An asparagine on a helix sat at the heart of the site, with hydrophobic side chains on one flank and acidic ones on the other. It belonged to the target, a phage-related protein, and the binder was a nanobody. All structures and binding changes here were computed by a model judging predicted interfaces, and none was measured.

Target sequence: MHTIYFYKDKNGNEPVLDYMRELASQKSKDSRIKLNKLNDYIELLSQHGTRAGEPYMKHLEDEIWELRPLRNRILFIAWLDGSFVLLHHFVKKTQKTPSREIEKAKRELKDLKERGVSDEE

Starting nanobody: QVQLVESGGGLVQPGGSLRLSCAASGRISSIRSINWVRQPPGKGLEWVSGIVLFGNIKTYADSVEGRFTIIRDNDKKMVYLQMTSLKTEDTAVYYCARTGGDGDDYKYEGQGTQVTVSS

Predicted starting complex, target first:
């Protein structure tokens, strides 16, 4: 079992967790399906780490990985003591992950290394 | 493959309470995103409530919000639906289900549990 952390930026925003809460608040069938799929893929990461492999997740470059629930992508990294940190999400529009999303994840990783993760789940 | 088995249904009076259970069995190590759906007499399935692990996010249909509570017990591999202030319109067969494939279908394999709310 791998601990899952949600990245929290300097302003207190939690990009992945806030998105999940937004989906829950919308109360549509489509939003419920998205929320359930996001959670199920995060559970796969928690249970198996990166050994779950494709089609559920894929290594991109350096420390950056992506989860692939439906048309959403969640960028994540391995962290201390076999844990993972979910950085942010975006909606897939192309076959390749846009460079801007990878660069954003690298900035989030740098911020994380400077401030650490929240002790809260 | 996880199998989900419902229990705890019965006959109750309006305003009564009942607690449904969903037991997970098989090889899976956890109960992940689980939903309660119900089928009222002569009607199709309608979604009632859902729970996901991460963020401890619980969701409810408008018709049951404030009256029903979904509860997850990971140690026992159980999900419950605590129902209070029951109304005759809550009469239905209740199923617990996982999210299906890339569709909007729920997967349930149990026979469900009957809840009847009547005087």
């Amino acid at each position: 079992m791998h601990t899952i952390y949600f990245y929290k930026d300097k302003n207190g925003n939690e990009p992945v967790l806030d998105y999940m809460r937004e989906l829950a608040s919308q109360k549509s069938k489509d939003s419920r399906i998205k929320l359930n799929k996001l959670n199920d893929y995060i559970e796969l990461l928690s249970q198996h780490g990166t050994r779950a492999g494709e089609p559920y997740m894929k290594h991109l470059e350096d420390e950056i990985w992506e989860l692939r629930p439906l048309r959403n992508r969640i960028l994540f990294i391995a962290w201390l003591d076999g844990s993972f940190v979910l950085l942010h999400h975006f909606v897939k529009k192309t076959q390749k992950t846009p460079s801007r999303e990878i660069e954003k994840a690298k900035r989030e990783l740098k911020d994380l290394k400077e401030r650490g993760v929240s002790d809260e789940e | 493959q996880v199998q989900l088995v419902e229990s705890g249904g019965g006959l109750v009076q309006p305003g009564g309470s009942l607690r449904l259970s969903c037991a997970a069995s098989g090889r899976i190590s956890s109960i992940r995103s689980i939903n309660w759906v119900r089928q009222p007499p002569g009607k199709g399935l309608e979604w009632v409530s859902g729970i996901v692990l991460f963020g401890n996010i619980k969701t409810y249909a408008d018709s049951v919000e404030g009256r029903f509570t979904i509860i997850r017990d990971n140690d026992k591999k159980m999900v419950y639906l605590q129902m209070t202030s029951l109304k005759t319109e809550d009469t239905a067969v209740y199923y617990c289900a996982r999210t299906g494939g890339d569709g909007d279908d729920y997967k349930y394999e149990g026979q469900g549990t009957q809840v009847t709310v009547s005087s």

Numbered sequentially along each chain, with no antibody scheme, that asparagine was N39. The binder's V52, L53 and F54 gathered around it, while its I57 lay against target M20, R21 and L35. Toward the start of the helix, binder residues between 99 and 106 met target K29, R32, N36 and K37. Each candidate was made from and compared with the baseline, the best design so far.

By the model's reckoning, the G55W candidate was a much weaker binder than the baseline. The glycine had only grazed target L17, and with tryptophan the nanobody could not be placed reliably. Perhaps the surrounding loop, as it stood, could not accommodate the ring.

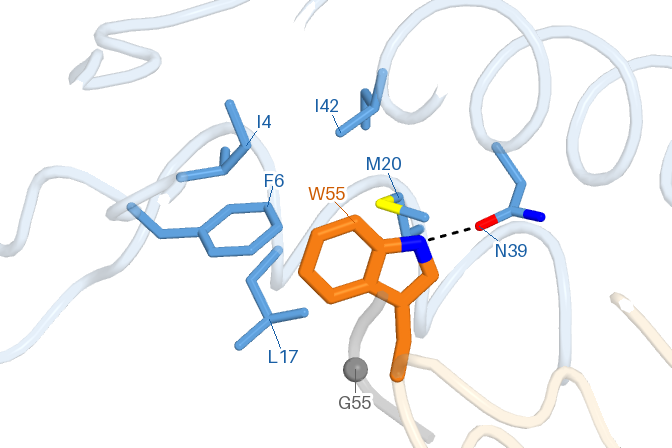
G55W near target I4, F6, M20 and N39, with the old side chain gray, the new one orange and target residues blue. Only one of the repeated predictions is pictured each time, with dashes for its possible hydrogen bonds; some don't hold up in repeat predictions, and the text doesn't count them.

Together, I57V and G100K were predicted to hinder binding. Valine shortened a side chain that had rested on target M20, R21 and L35, while lysine replaced a glycine with no lasting contact. No dependable complex emerged, and neither replacement could be blamed separately.

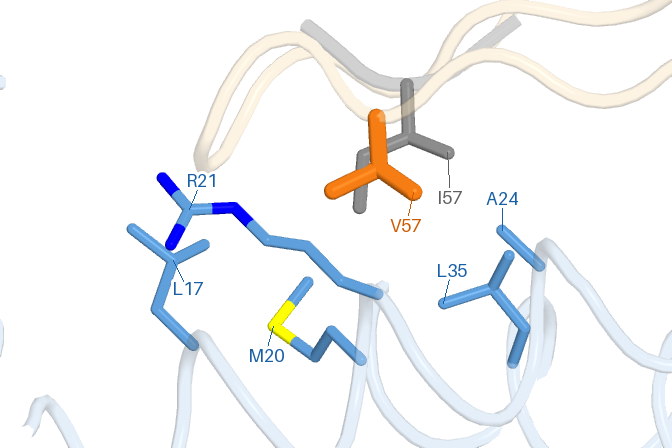
I57V beside target M20, R21 and L35.

The modelled complex bearing I57G was much looser than the baseline's. Its arrangement was uncertain, but removing the isoleucine side chain presumably left the hydrophobic surface of target M20 and L35 uncovered.

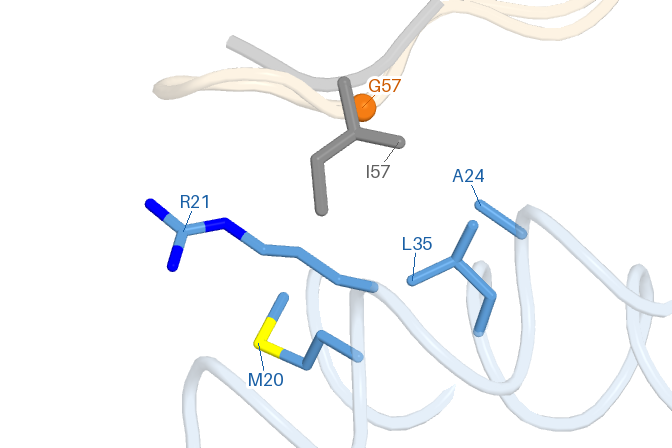
I57G laid onto the baseline pose, beside target M20, R21 and L35.

With T99K, predicted binding deteriorated sharply. Threonine had nestled against target N36 and hydrogen-bonded to it. The lysine version found no convincing placement, suggesting that a long, charged chain could not stand in for that short polar contact.

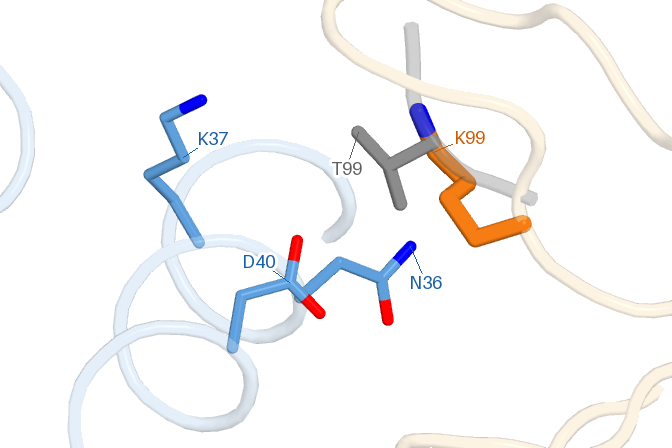
T99K near target N36, K37 and D40.

F54H was expected to be roughly neutral for binding. Histidine kept the backbone hydrogen bond to target N39 and the contacts with I42 and E43. It gave up phenylalanine's contacts with target I4 and F6, and binder I57 left target R21, but a new hydrogen bond to E43 may have compensated. The starting design remained the baseline.

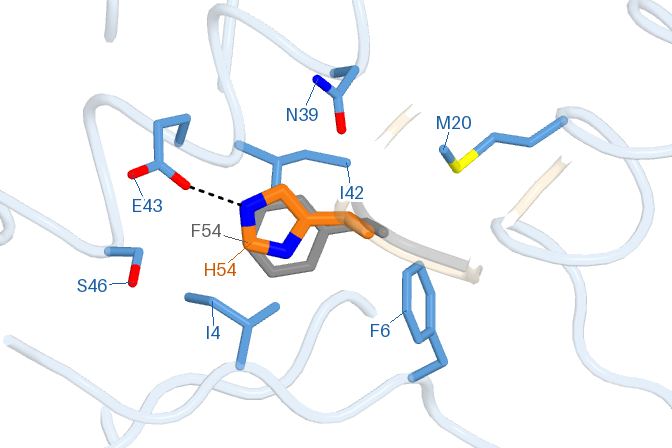
F54H among target I4, F6, N39, I42 and E43.

After I57Y and D104Q, the modelled binder held the target far more loosely. The pair put a broad ring where isoleucine had fitted target M20 and L35, and removed the charge that paired with target K29. Either could have mattered, and there was no trustworthy structure to consult.

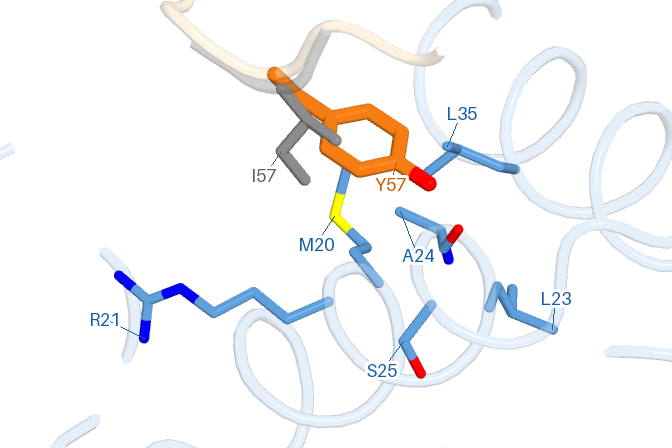
I57Y laid onto the baseline pose, near target M20, R21, A24 and L35.

The V52L candidate was, by the model's reckoning, a stronger binder, and it became the baseline. Leucine lay against target L35 and N39 just as valine had, but its neighbors adjusted. Binder L53 reached target F6 and M20, and binder S33 gained a backbone hydrogen bond to E43, while F54 lost its own to N39. The extra carbon probably filled the space against the helix better and reseated the loop.

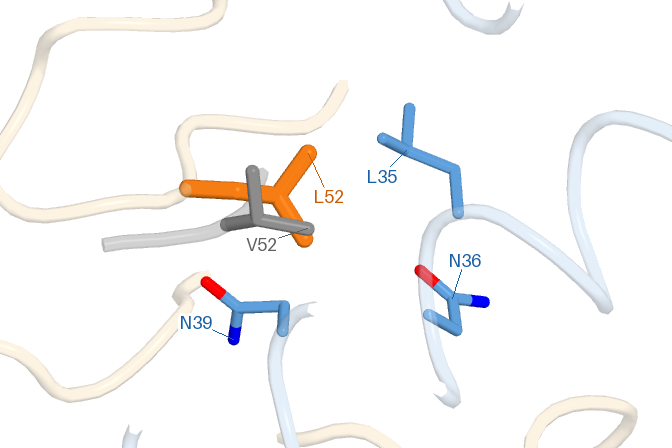
V52L against target L35, N36 and N39.

For this binder, Y106F hindered predicted binding. The tyrosine had hydrogen-bonded to target R32 and N36, whereas phenylalanine merely brushed that arginine. Since the two side chains differ only by a hydroxyl, that polar tip seemed to be the useful part.

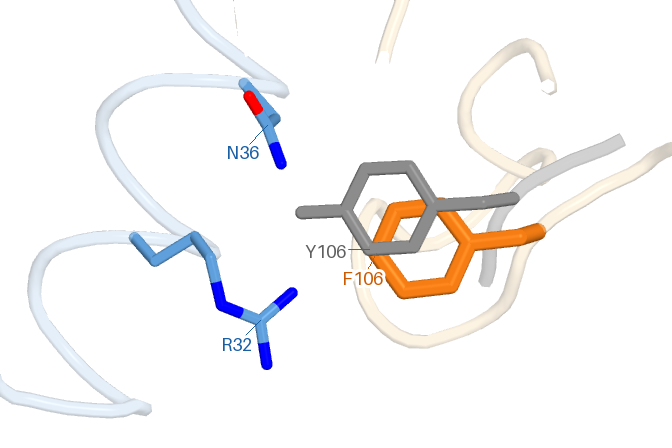
Y106F beside target R32 and N36.

The complex with T59R was computed to be looser than the baseline's. Threonine had simply rested on target A24. Arginine kept that contact, hydrogen-bonded to the A24 backbone and extended to target R32 and L35. Elsewhere, binder D104 gained a salt bridge to target R32 and binder D62 slipped off K27. These mostly added contacts did not explain the decline.

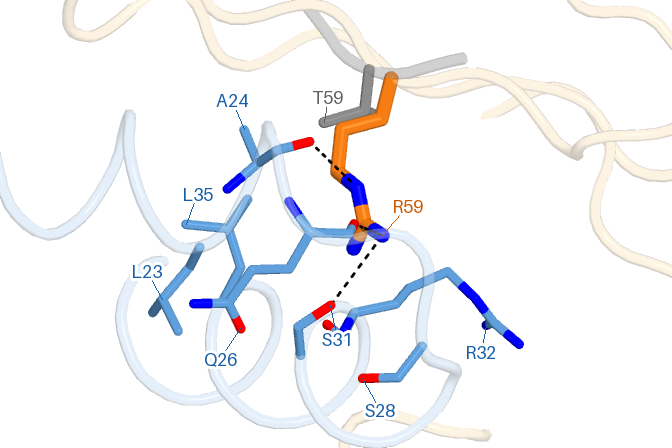
T59R near target A24, R32 and L35.

With G103F, modelled binding deteriorated steeply. The glycine backbone had hydrogen-bonded to target N36, and the candidate had no well-defined position on the target. A loop running so close to the helix may have had little room for a side chain.

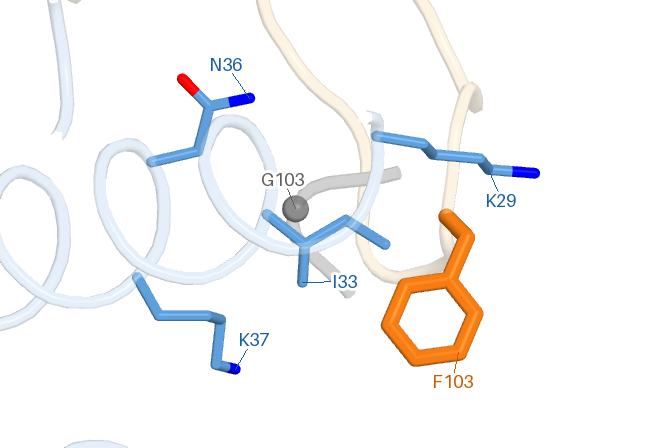
G103F laid onto the baseline pose, near target K29, I33, N36 and K37.

The binder replacements R32N and Y106F were together expected to be detrimental. Asparagine settled against target E43, which the arginine had only skimmed, but phenylalanine again forfeited the hydrogen bonds to target R32 and N36. Bonds from binder S33 to target E43 and from binder T99 to target D40 also went. Y106F had been unfavorable alone, and R32N did not rescue it.

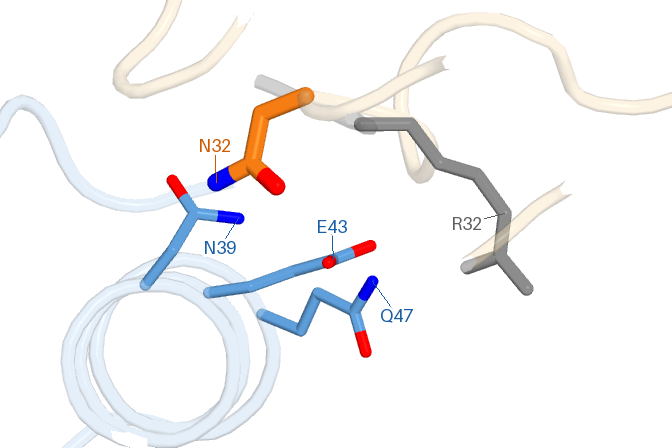
Binder R32N near target N39, E43 and Q47.

After G103Q, the nanobody was predicted to grip the target much more loosely, and its placement was unresolved. A flexible polar chain had now failed like the aromatic one. That pointed to glycine itself, whose small size or backbone freedom probably permitted the hydrogen bond to target N36.

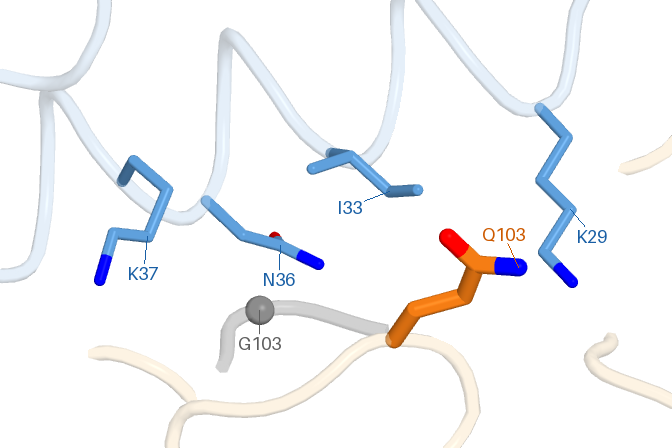
G103Q laid onto the baseline pose, beside target I33, N36 and K37.

The candidate carrying T59Q and G101N was a weaker binder in the model's estimation. Glutamine touched target L35 as well as A24, and asparagine preserved glycine's backbone hydrogen bond to target K37. Binder T99, however, lost its hydrogen bond to target D40. That loss may have contributed, though it could not be assigned to either replacement.

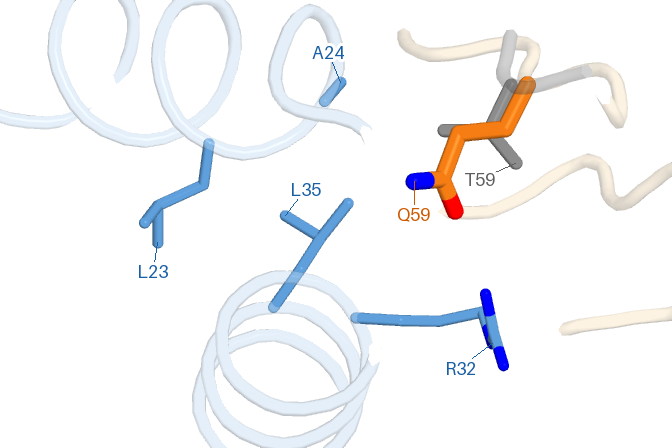
T59Q beside target A24, R32 and L35.

I57E severely hindered computed binding. No reliable structure resulted, but a carboxylate would be costly to bury against target M20 and L35, even with R21 nearby. The result fitted the earlier candidates at this position, all consistent with a need for a medium-sized hydrophobic side chain.

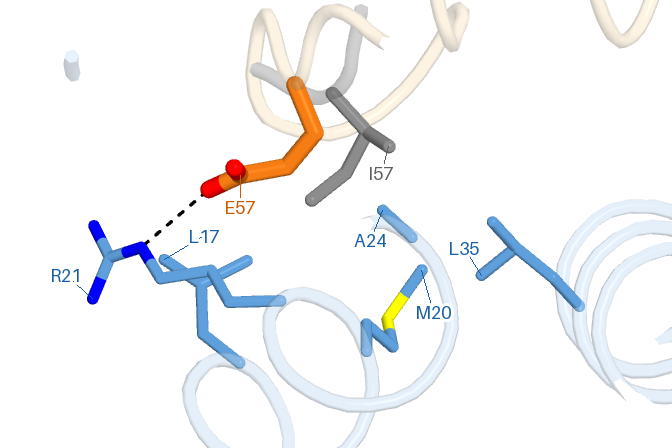
I57E near target M20, R21 and L35.

The predicted complex bearing L52S and G100E was far looser than the baseline's. Serine removed most of the side chain that had covered target L35 and N39, and glutamate put an acid where glycine had lightly touched target D40. Lost packing and charge repulsion were both plausible, but the geometry was too uncertain to say.

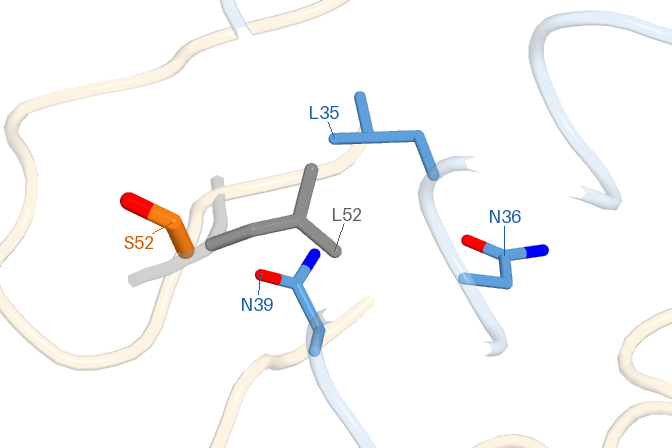
L52S beside target L35, N36 and N39.

With F54R and G55W together, predicted binding improved greatly, and both joined V52L in the baseline. In the preceding design, F54 had leaned only on target I4, and G55 had no persistent partner. Now arginine formed a salt bridge with target E43 and a hydrogen bond to S46, while tryptophan spread over target I4, F6, M20 and I42 and hydrogen-bonded to N39. Binder R32 also gained a salt bridge to target D40. In exchange, binder L53 withdrew from F6 and M20, and binder S33 lost its bond to E43.

The same tryptophan had fared very badly in the starting design. My reading was that two adjacent rings had competed for one hydrophobic patch, and that arginine, by turning to the polar rim, left the patch to the indole. Still, F54R was never tried alone, and V52L had arrived in the meantime, so the gain belonged to the combination.

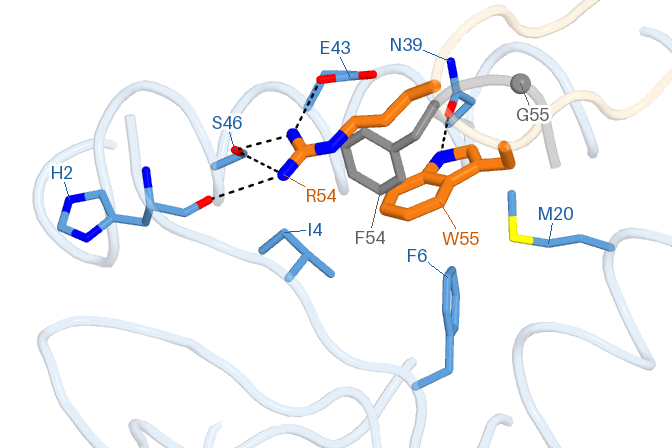
F54R and G55W among target I4, F6, M20, N39, E43 and S46.

L52M was expected to be detrimental relative to this new baseline. Methionine met the same target residues, L35 and N39, and binder D104 even gained a salt bridge to target K29, so the contacts offered no explanation. Possibly the branched, less flexible leucine fitted more snugly.

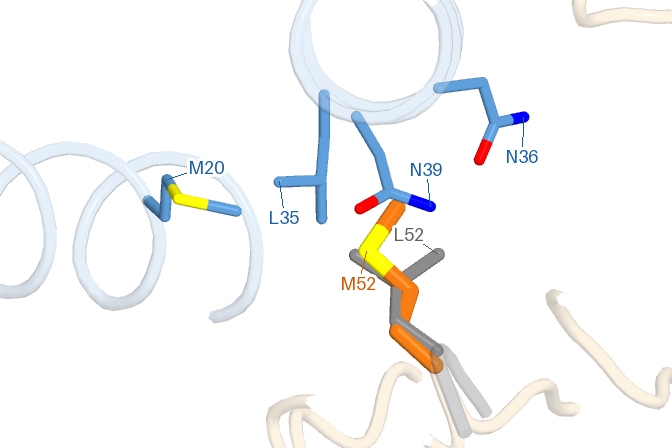
L52M near target M20, L35 and N39.

After L52S alone, the modelled nanobody held on far more loosely. It could not be positioned with any assurance, and this time no second replacement shared the blame. Hydrophobic bulk against target L35 and N39 apparently remained necessary even with binder W55 in place.

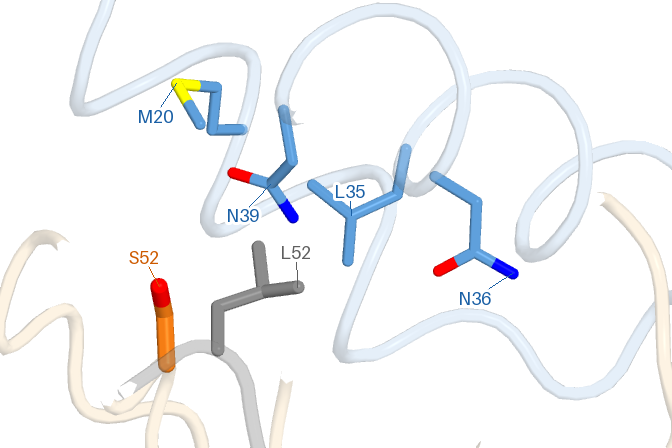
L52S near target M20, L35, N36 and N39.

By the model's reckoning, K58E with Y106E made a weaker binder. Position 58 hardly reached target A24 with either side chain, while E106 traded tyrosine's hydrogen bond to target R32 for a salt bridge. However, the backbone hydrogen bonds from binder G101 and G103 to target K37 and N36 disappeared, as did the bond from binder R32 to target Q47. The new charge pair may have come at the cost of the loop's fit, though neither replacement was tested separately.

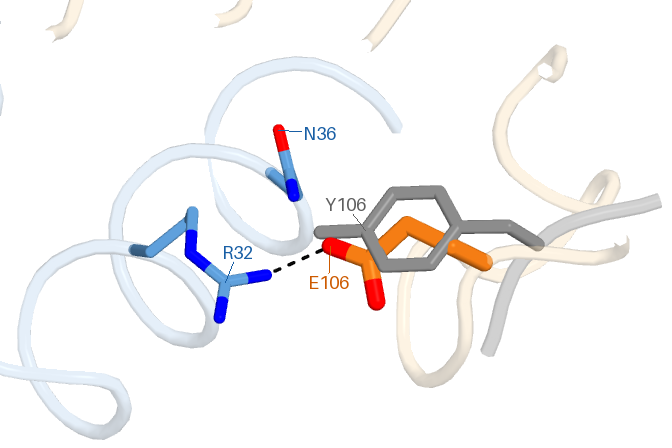
Y106E beside target R32 and N36.

The best design overall therefore carried V52L, F54R and G55W. It was predicted to bind far better than the starting nanobody, and its interface was modelled with confidence.

Final nanobody: QVQLVESGGGLVQPGGSLRLSCAASGRISSIRSINWVRQPPGKGLEWVSGILLRWNIKTYADSVEGRFTIIRDNDKKMVYLQMTSLKTEDTAVYYCARTGGDGDDYKYEGQGTQVTVSS

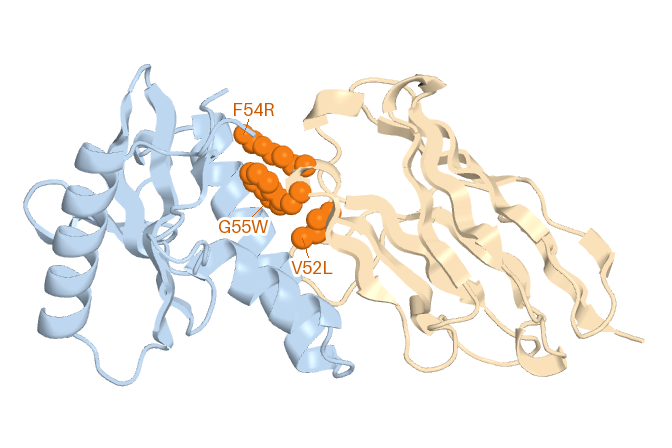
The final complex, with the target pale blue, the binder pale orange and the side chains from V52L, F54R and G55W as orange spheres.

The predictions favored a binder that covered this target's hydrophobic patch and answered the polar rim beside it. That meant tryptophan at binder position 55, lying over target I4, F6, M20 and I42 and bonding to N39, together with arginine at 54 facing target E43 and S46. Leucine at 52 and isoleucine at 57 supplied branched hydrophobic side chains against target L35 and M20, and binder R32 paired with target D40. In the loop along target R32, N36 and K37, the preferred arrangement kept threonine at 99, glycine at 103 and the tyrosine hydroxyl at 106, with backbone hydrogen bonds from 101 and 103 intact.

The model disfavored serine or methionine at 52, stripping or charging the side chain at 57, lysine at 99, added bulk at 103, and tryptophan at 55 in the otherwise unchanged starting loop. Candidates with longer side chains at 59 also fell behind despite touching more of the target, so extra contacts alone were a poor guide to predicted binding.